# Mutating a minibinder against an archaeal hydrogenase maturation protease

A methionine, with its long, flexible, sulfur-containing side chain, was the most distinctive residue of the site on this target, a hydrogenase maturation protease from Euryarchaeota. A 66-residue minibinder was modelled against it.

Target sequence: MMKKKNLAVIAVGNELMGDDGIGPAILNALFREPLPEGVDLIDGGTGGMSLLHIMKDYNRVIFIDSGDFGGAPGEIRVFTPRNVHSIKKMRRYSLHESDLIEIIHISQKIGEAPEIITIVVVQSGKIGINTSLSPEVINAVPRAVREVISQIKRIMVE

Starting binder: MTEEEFREFLERIAELARQHPEDPDIDRFLDFVLRKIRERGDPEEAEKAAAYFEELRRELERARRQ

Backbone model:
């Protein structure tokens, strides 16, 4: 049996779709941070079935995504697979792109899910054809980076 | 899984694939899931899944041509 890698931070989002680009923006900022050894930073693209093949190789995964959990734009919230059903509005607004929650459930059913999955979600304000992040979401990037680093440290201790 | 749970699982996979018919990873995804089903050791489940995924692939290919 192949030994799984330790931890991936996987950003999901579309840089061309307004606030849906927050995941990639946070990932870019994370590349500039001193991170513990054994942490891979991965661009998960717009999501989809490829996420299964990425996540199955890791013991632990932190997803970074945008969503609508009813908060103020730029608000940050952390979820697990256990409580993601309370955030059904987290599904990507644009079209048929990421089905992150479904892919996680499928991975669990086939026994391939990482041992620990954490989902860091930034509340989106505007989604549309545009490369610009809203001011509220831009201002959230430093806070989101700190939250992701906090989750990394928490997971690496556990 | 019960027989009913297994059918529902296959249907959820099909629904995910139908929402993304142009996804280049569909075949790899279905192959991987089928391999994991086979590893569970129930040959009837494996045969049903293989047949179901083969029909699903044909359905998706027809949809892409339209």
């Amino acid at each position: 049996m192949m030994k799984k890698k330790n931890l991936a931070v996987i950003a999901v989002g579309n840089e061309l779709m307004g606030d849906d680009g927050i995941g990639p923006a946070i990932l870019n900022a994370l590349f500039r941070e001193p991170l513990p050894e054994g942490v891979d930073l991965i661009d998960g693209g717009t999501g989809g079935m490829s996420l299964l093949h990425i996540m199955k190789d890791y013991n632990r995964v932190i997803f970074i995504d945008s969503g609508d959990f009813g908060g103020a734009p730029g608000e940050i919230r952390v979820f697990t697979p256990r409580n993601v059903h309370s955030i059904k509005k987290m599904r990507r607004y644009s079209l048929h792109e990421s089905d992150l929650i479904e892919i996680i459930h499928i991975s669990q059913k086939i026994g391939e899910a990482p041992e620990i999955i954490t989902i860091v979600v930034v509340q989106s304000g505007k989604i549309g054809i545009n490369t610009s992040l809203s001011p509220e979401v831009i201002n959230a990037v430093p806070r989101a980076v700190r939250e992701v680093i906090s989750q990394i440290k928490r997971i690496m201790v556990e | 899984m019960t027989e009913e749970e297994f059918r529902e699982f296959l249907e959820r996979i099909a629904e995910l694939a139908r929402q993304h018919p142009e996804d280049p990873d569909i075949d790899r995804f279905l192959d991987f899931v089928l391999r994991k089903i086979r590893e569970r050791g129930d040959p009837e489940e494996a045969e049903k899944a293989a047949a179901y995924f083969e029909e699903l692939r044909r359905e998706l290919e027809r949809a892409r041509r339209q």

That methionine, Met49, formed a hydrophobic patch with the target's Leu52, Ile106 and Ile110, bordered by His53, Lys56 and the acidic Asp99, Glu102 and Glu112. The binder faced it with two helices and the loop between them.

All structures and mutation effects here came from computed models of the complex, not from measurement. Each mutant changed one binder residue and was compared with the current lead, initially the starting design.

## 1. H20M

H20M was strongly disfavored by the calculation. In the binder's loop, His20 had hydrogen-bonded to the target's Asp99 and the backbone of Glu97. Methionine cannot donate such bonds, which may explain why the mutant had no reliable docked position.

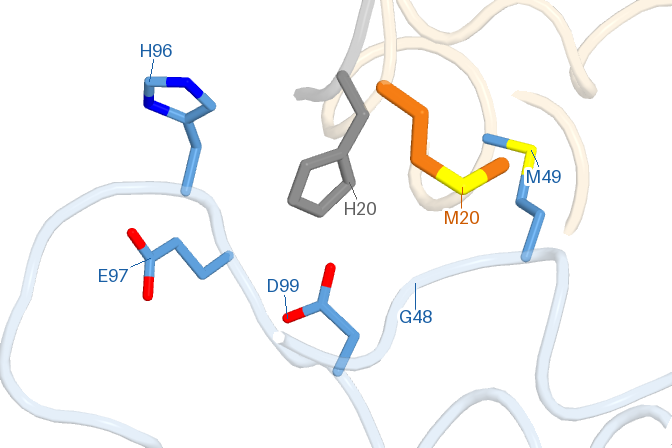
H20M near target Glu97 and Asp99, with the old side chain in gray, the new one in orange and the target's residues in blue. Throughout, dashed lines are the polar contacts of just the one model drawn; the text counts only contacts that most of the models share.

## 2. F29M

With F29M, predicted affinity was essentially unchanged, and the starting design stayed. Phe29, in helix 2, had rested against the target's Met49, Leu52 and Ile106. Methionine reached only Ile106, but the binder docked differently, perhaps offsetting the loss.

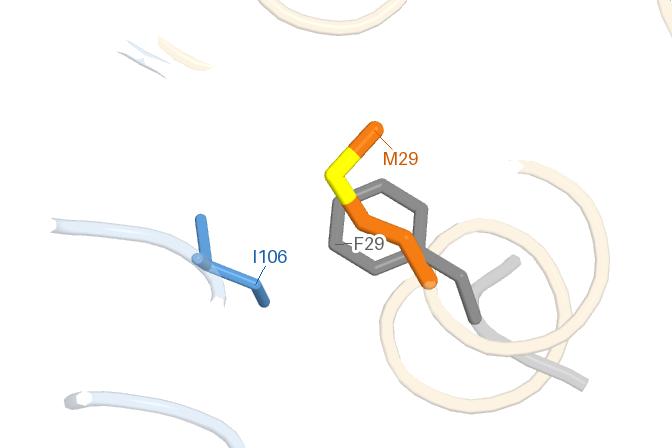
F29M beside target Ile106, with the old binder overlaid on the new pose.

## 3. F32Y

The F32Y mutant was predicted to bind far worse. Phe32, in helix 2, had lain among the target's Leu52, His53, Lys56, Ile110 and Glu112, whereas the mutant could not be placed with confidence. Tyrosine adds only a hydroxyl, so the ring's tip may have lacked room to grow.

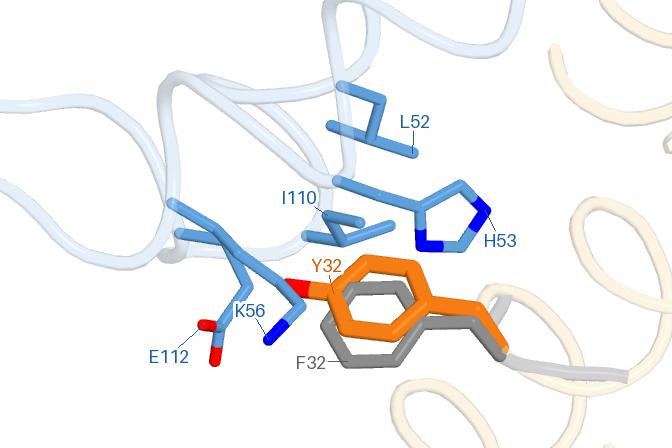
F32Y among target Leu52, His53, Lys56, Ile110 and Glu112, overlaid on the earlier pose.

## 4. R28Y

R28Y lowered predicted affinity. Arg28, in helix 2, had leaned on the target's His53, and with tyrosine the docking became uncertain. A stiff ring may have been a poor substitute for a long side chain able to bend along the histidine.

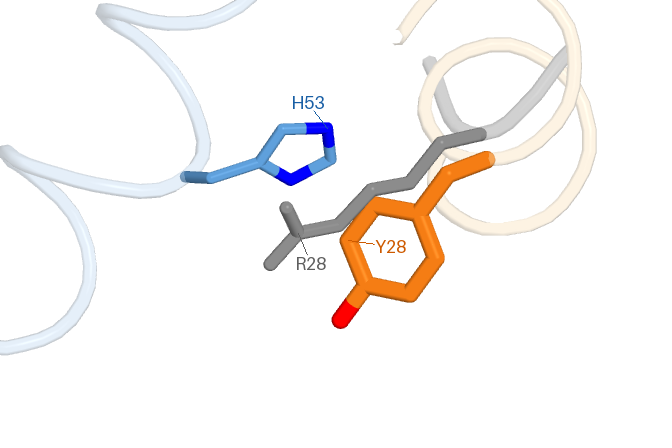
R28Y next to target His53.

## 5. L16S

The calculation disfavored L16S. Leu16, in helix 1, had made hydrophobic contact with the target's Met49. Small, polar serine probably could not fill that space, and no dependable binding mode emerged.

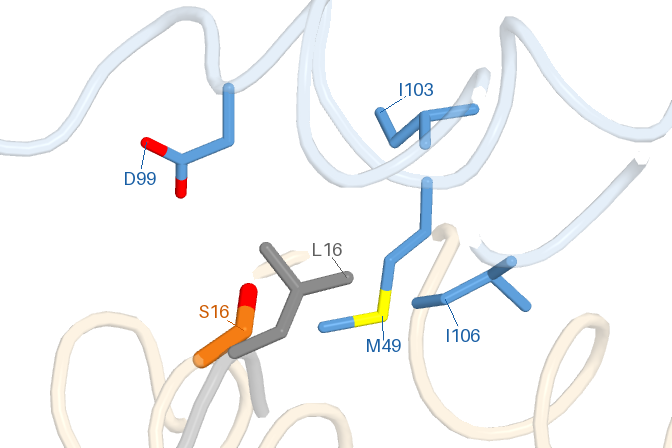
L16S near target Met49, Asp99, Ile103 and Ile106, overlaid on the earlier pose.

## 6. K36W

Predicted affinity was much lower for K36W. Lys36, in helix 2, had lain against the target's Ile110 and formed a salt bridge with Glu112. Tryptophan removed the charge and added bulk, either of which could explain why the modelled complex became unreliable.

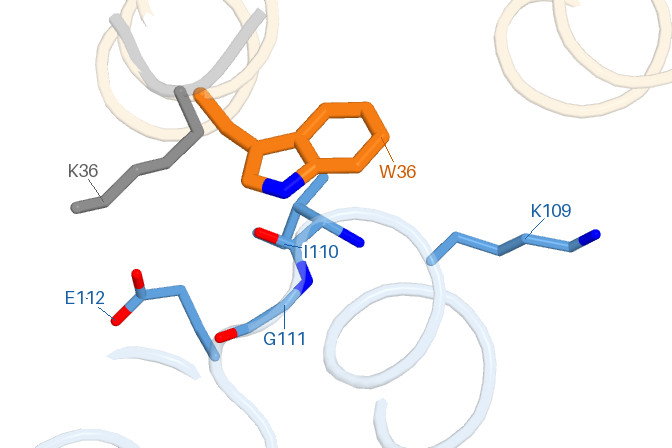
K36W near target Ile110 and Glu112, overlaid on the earlier pose.

## 7. A17V

A17V was predicted to bind better and became the current lead. Ala17, in helix 1, had only grazed the target's Met49, while valine made firm contact with it. The binder's His20 also settled against target Asp99. Valine's extra methyl groups plausibly closed a small gap beside the methionine.

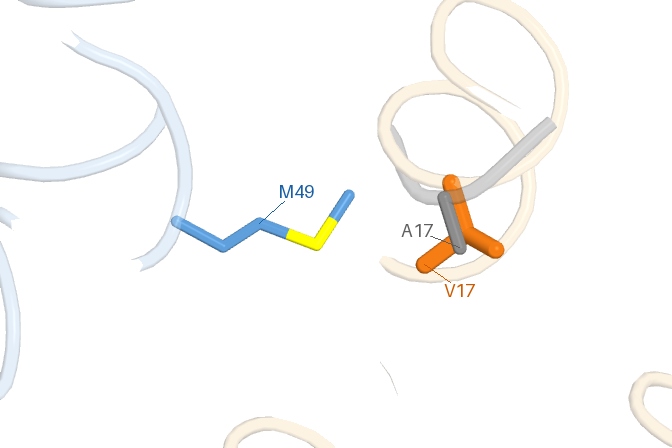
A17V beside target Met49.

## 8. F29M

Repeated on the A17V background, F29M gave lower predicted affinity. Again the binder shifted, and position 29 kept the target's Ile106 but lost Met49 and Leu52. A shift may have cost more once Val17 had improved the fit, although the contacts did not establish this. A neutral mutation need not stay neutral in a new background.

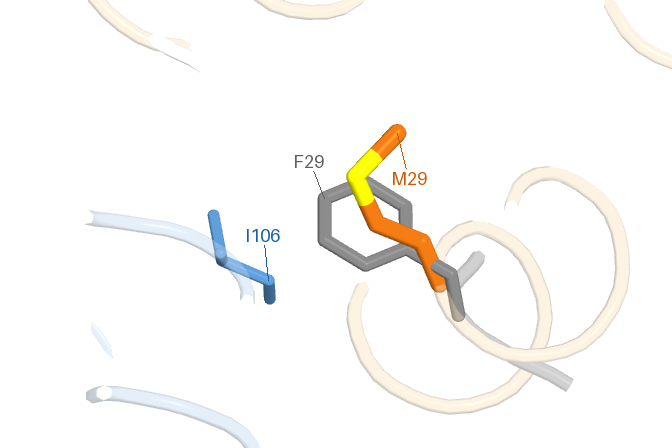
F29M on the A17V background near target Ile106, with the old binder overlaid on the new pose.

## 9. V33F

V33F was disfavored by the calculation. Val33, in helix 2, had touched the target's Ile110. Phenylalanine instead met Met49, Leu52 and Ile106, previously the partners of the binder's Phe29, in an altered docking arrangement. The ring was probably too large for the original fit, and its new contacts did not compensate.

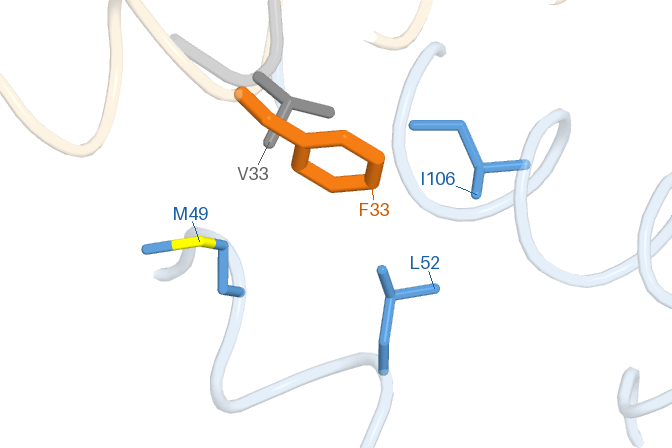
V33F with target Met49, Leu52 and Ile106, with the old binder overlaid on the new pose.

## 10. R28A

For R28A, predicted affinity fell sharply. Alanine lost the arginine's contact with target His53 and found no consistent partner, and the binder's Val33 came away from target Ile110. Together with R28Y, this suggested that arginine's length and flexibility helped seat helix 2.

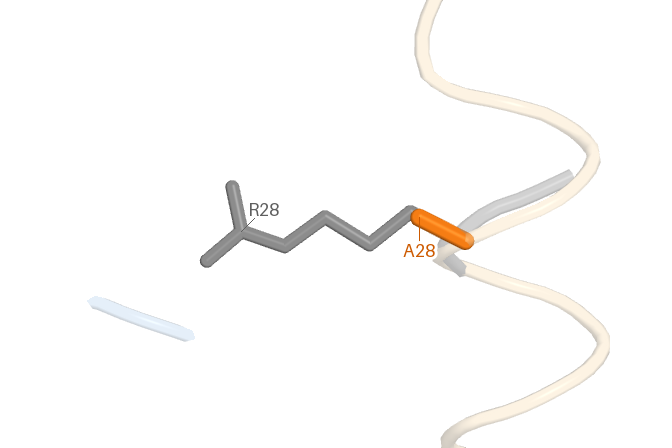
R28A, with the old binder overlaid on the new pose and no target residue near enough to draw.

## 11. Q19R

The calculation favored Q19R, which joined A17V in the current lead. Gln19, in helix 1, had scarcely reached the target's Asp99, but arginine formed a salt bridge with it. A longer, positively charged side chain appeared well matched to this acidic edge of the site.

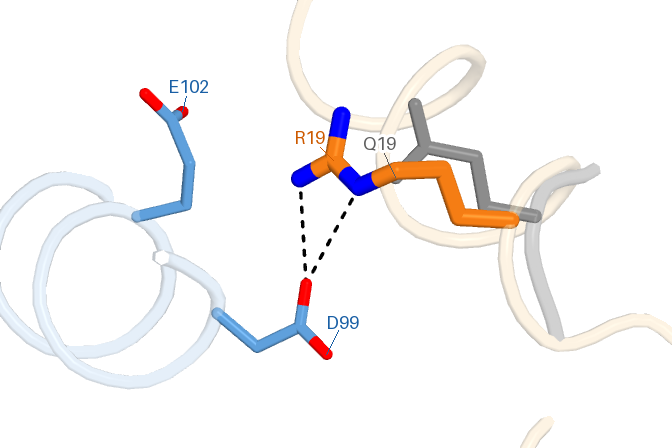
Q19R near target Asp99 and Glu102.

## 12. V33M

V33M was predicted to bind worse. Position 33 traded the target's Ile110 for Met49 as the binder changed position. Since a flexible chain and a rigid ring had both displaced the binder, the likely problem was size.

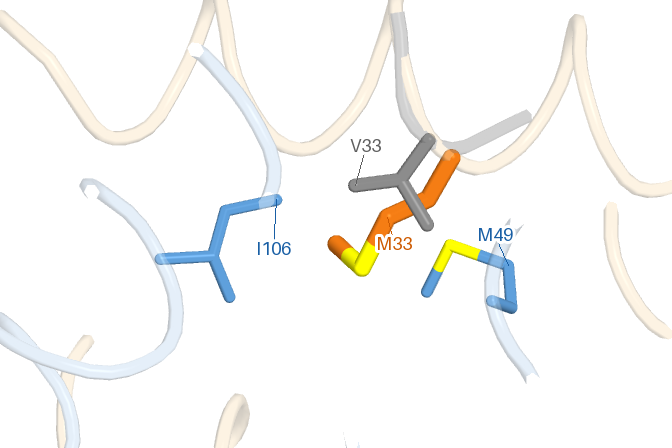
V33M near target Met49 and Ile106, with the old binder overlaid on the new pose.

## 13. D23E

D23E made no clear difference to predicted affinity and was not kept. Asp23, in the loop, had touched the target's Met49 and hydrogen-bonded to its backbone. The longer glutamate kept the contact without the bond, so that bond apparently contributed little.

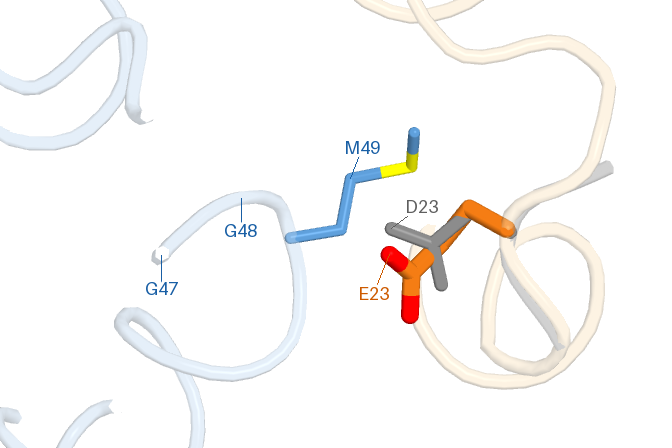
D23E alongside target Gly47, Gly48 and Met49.

## 14. L16V

Predicted affinity was lower with L16V. In the current lead, Leu16 touched the target's Met49 and Asp99, whereas valine touched Glu102 instead. The binder's Phe29 gained target Ile103, but Val17 lost its contact with Met49 and Asp23 lost its hydrogen bond to that residue. Hydrophobicity alone seemed insufficient without leucine's reach.

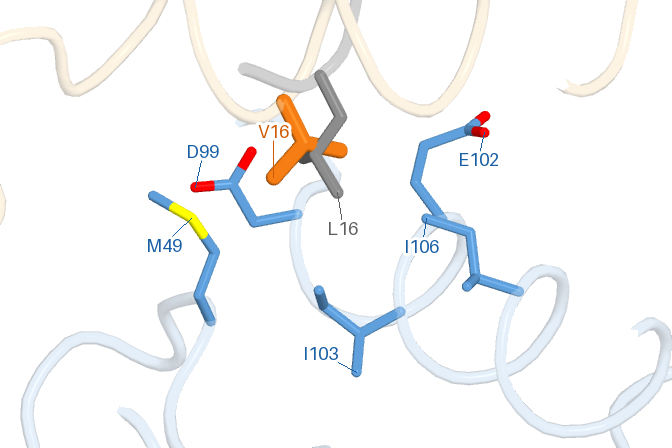
L16V among target Met49, Asp99, Glu102, Ile103 and Ile106.

## 15. L16K

L16K was heavily disfavored by the calculation. Leucine's contacts with target Met49 and Asp99 gave way to a complex with no trustworthy geometry. Despite the acidic residues nearby, lysine probably put a charge too close to the hydrophobic patch. All the substitutions here pointed to a need for a nonpolar side chain of leucine's size.

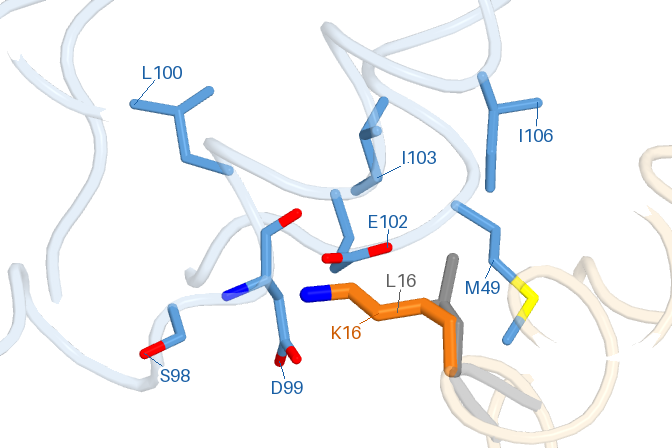
L16K near target Met49, Asp99, Glu102 and Ile106, overlaid on the earlier pose.

## 16. F32H

F32H gave higher predicted affinity and was added to the current lead. Histidine gave up phenylalanine's contacts with the target's Leu52 and Ile110, stayed against His53, Lys56 and Glu112, and gained a hydrogen bond to Glu112. Tyrosine had also offered a donor, so the advantage probably came from carrying one within a compact ring.

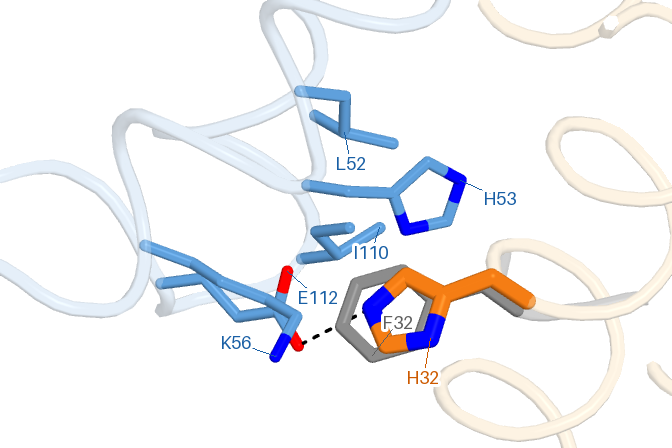
F32H among target Leu52, His53, Lys56, Ile110 and Glu112.

## 17. K36R

The K36R mutant was predicted to bind about as well as the current lead, so lysine stayed. Arginine preserved the salt bridge to target Glu112 and the contact with Ile110. It also hydrogen-bonded to the Ile110 backbone, without evident benefit. Set beside K36W, this suggested that a flexible, positive side chain was what mattered.

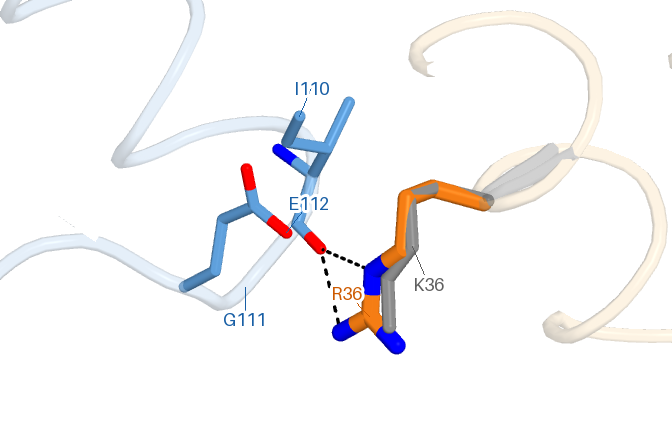
K36R near target Ile110, Gly111 and Glu112.

## 18. F29L

The calculation was indifferent to F29L, and phenylalanine was retained. Leucine held on to the target's Met49 and Leu52 but lost Ile106. Meanwhile the binder's Leu16 picked up target Glu102, and its Asp25 picked up Met49, which may have balanced the loss. An aromatic ring seemed optional here.

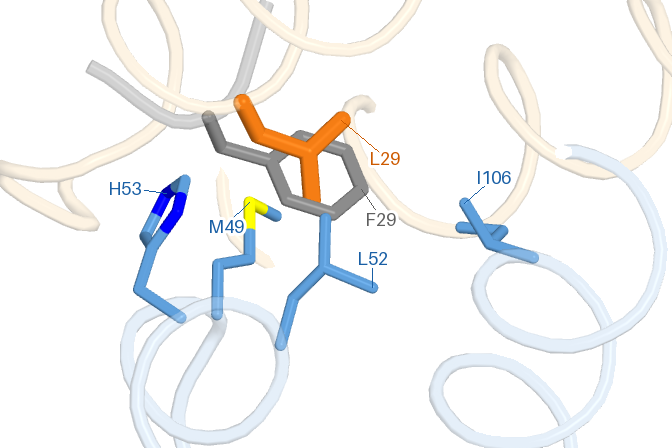
F29L among target Met49, Leu52, His53 and Ile106.

## The resulting design and the target's preferences

The best design combined A17V, Q19R and F32H. It was predicted to bind far better than the starting binder, with a confidently modelled interface.

Final binder: MTEEEFREFLERIAELVRRHPEDPDIDRFLDHVLRKIRERGDPEEAEKAAAYFEELRRELERARRQ

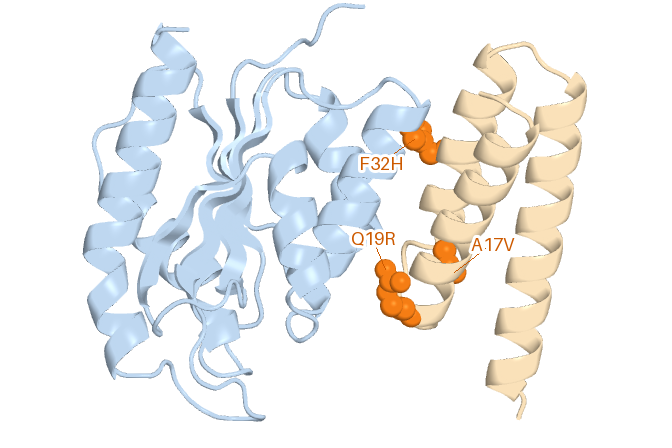
The whole final complex, with the target in pale blue, the binder in pale orange and the side chains changed by A17V, Q19R and F32H as orange spheres.

The predictions favored closely fitted nonpolar side chains over the target's Met49, Leu52, Ile106 and Ile110. On the binder, that meant leucine at 16, valine at 17, phenylalanine or leucine at 29, and valine at 33. Phe9, Ile13 and Ile26 also covered this patch but were never varied.

Around the rim, they favored polar partners: binder Arg19 and His20 for target Asp99, Arg28 along His53, and His32 with lysine or arginine at 36 for Glu112. The binder's Arg12, also untested, paired with target Glu102, while position 23 accepted either acidic residue.

In these models, the changes to avoid were shrinking or charging position 16, enlarging 33, placing tyrosine at 32, and replacing His20, Arg28 or Lys36 with the uncharged residues tried. Methionine at 29 was neutral at best. The calculation favored modest changes that filled a gap or reached a polar partner while leaving the binder seated where it was.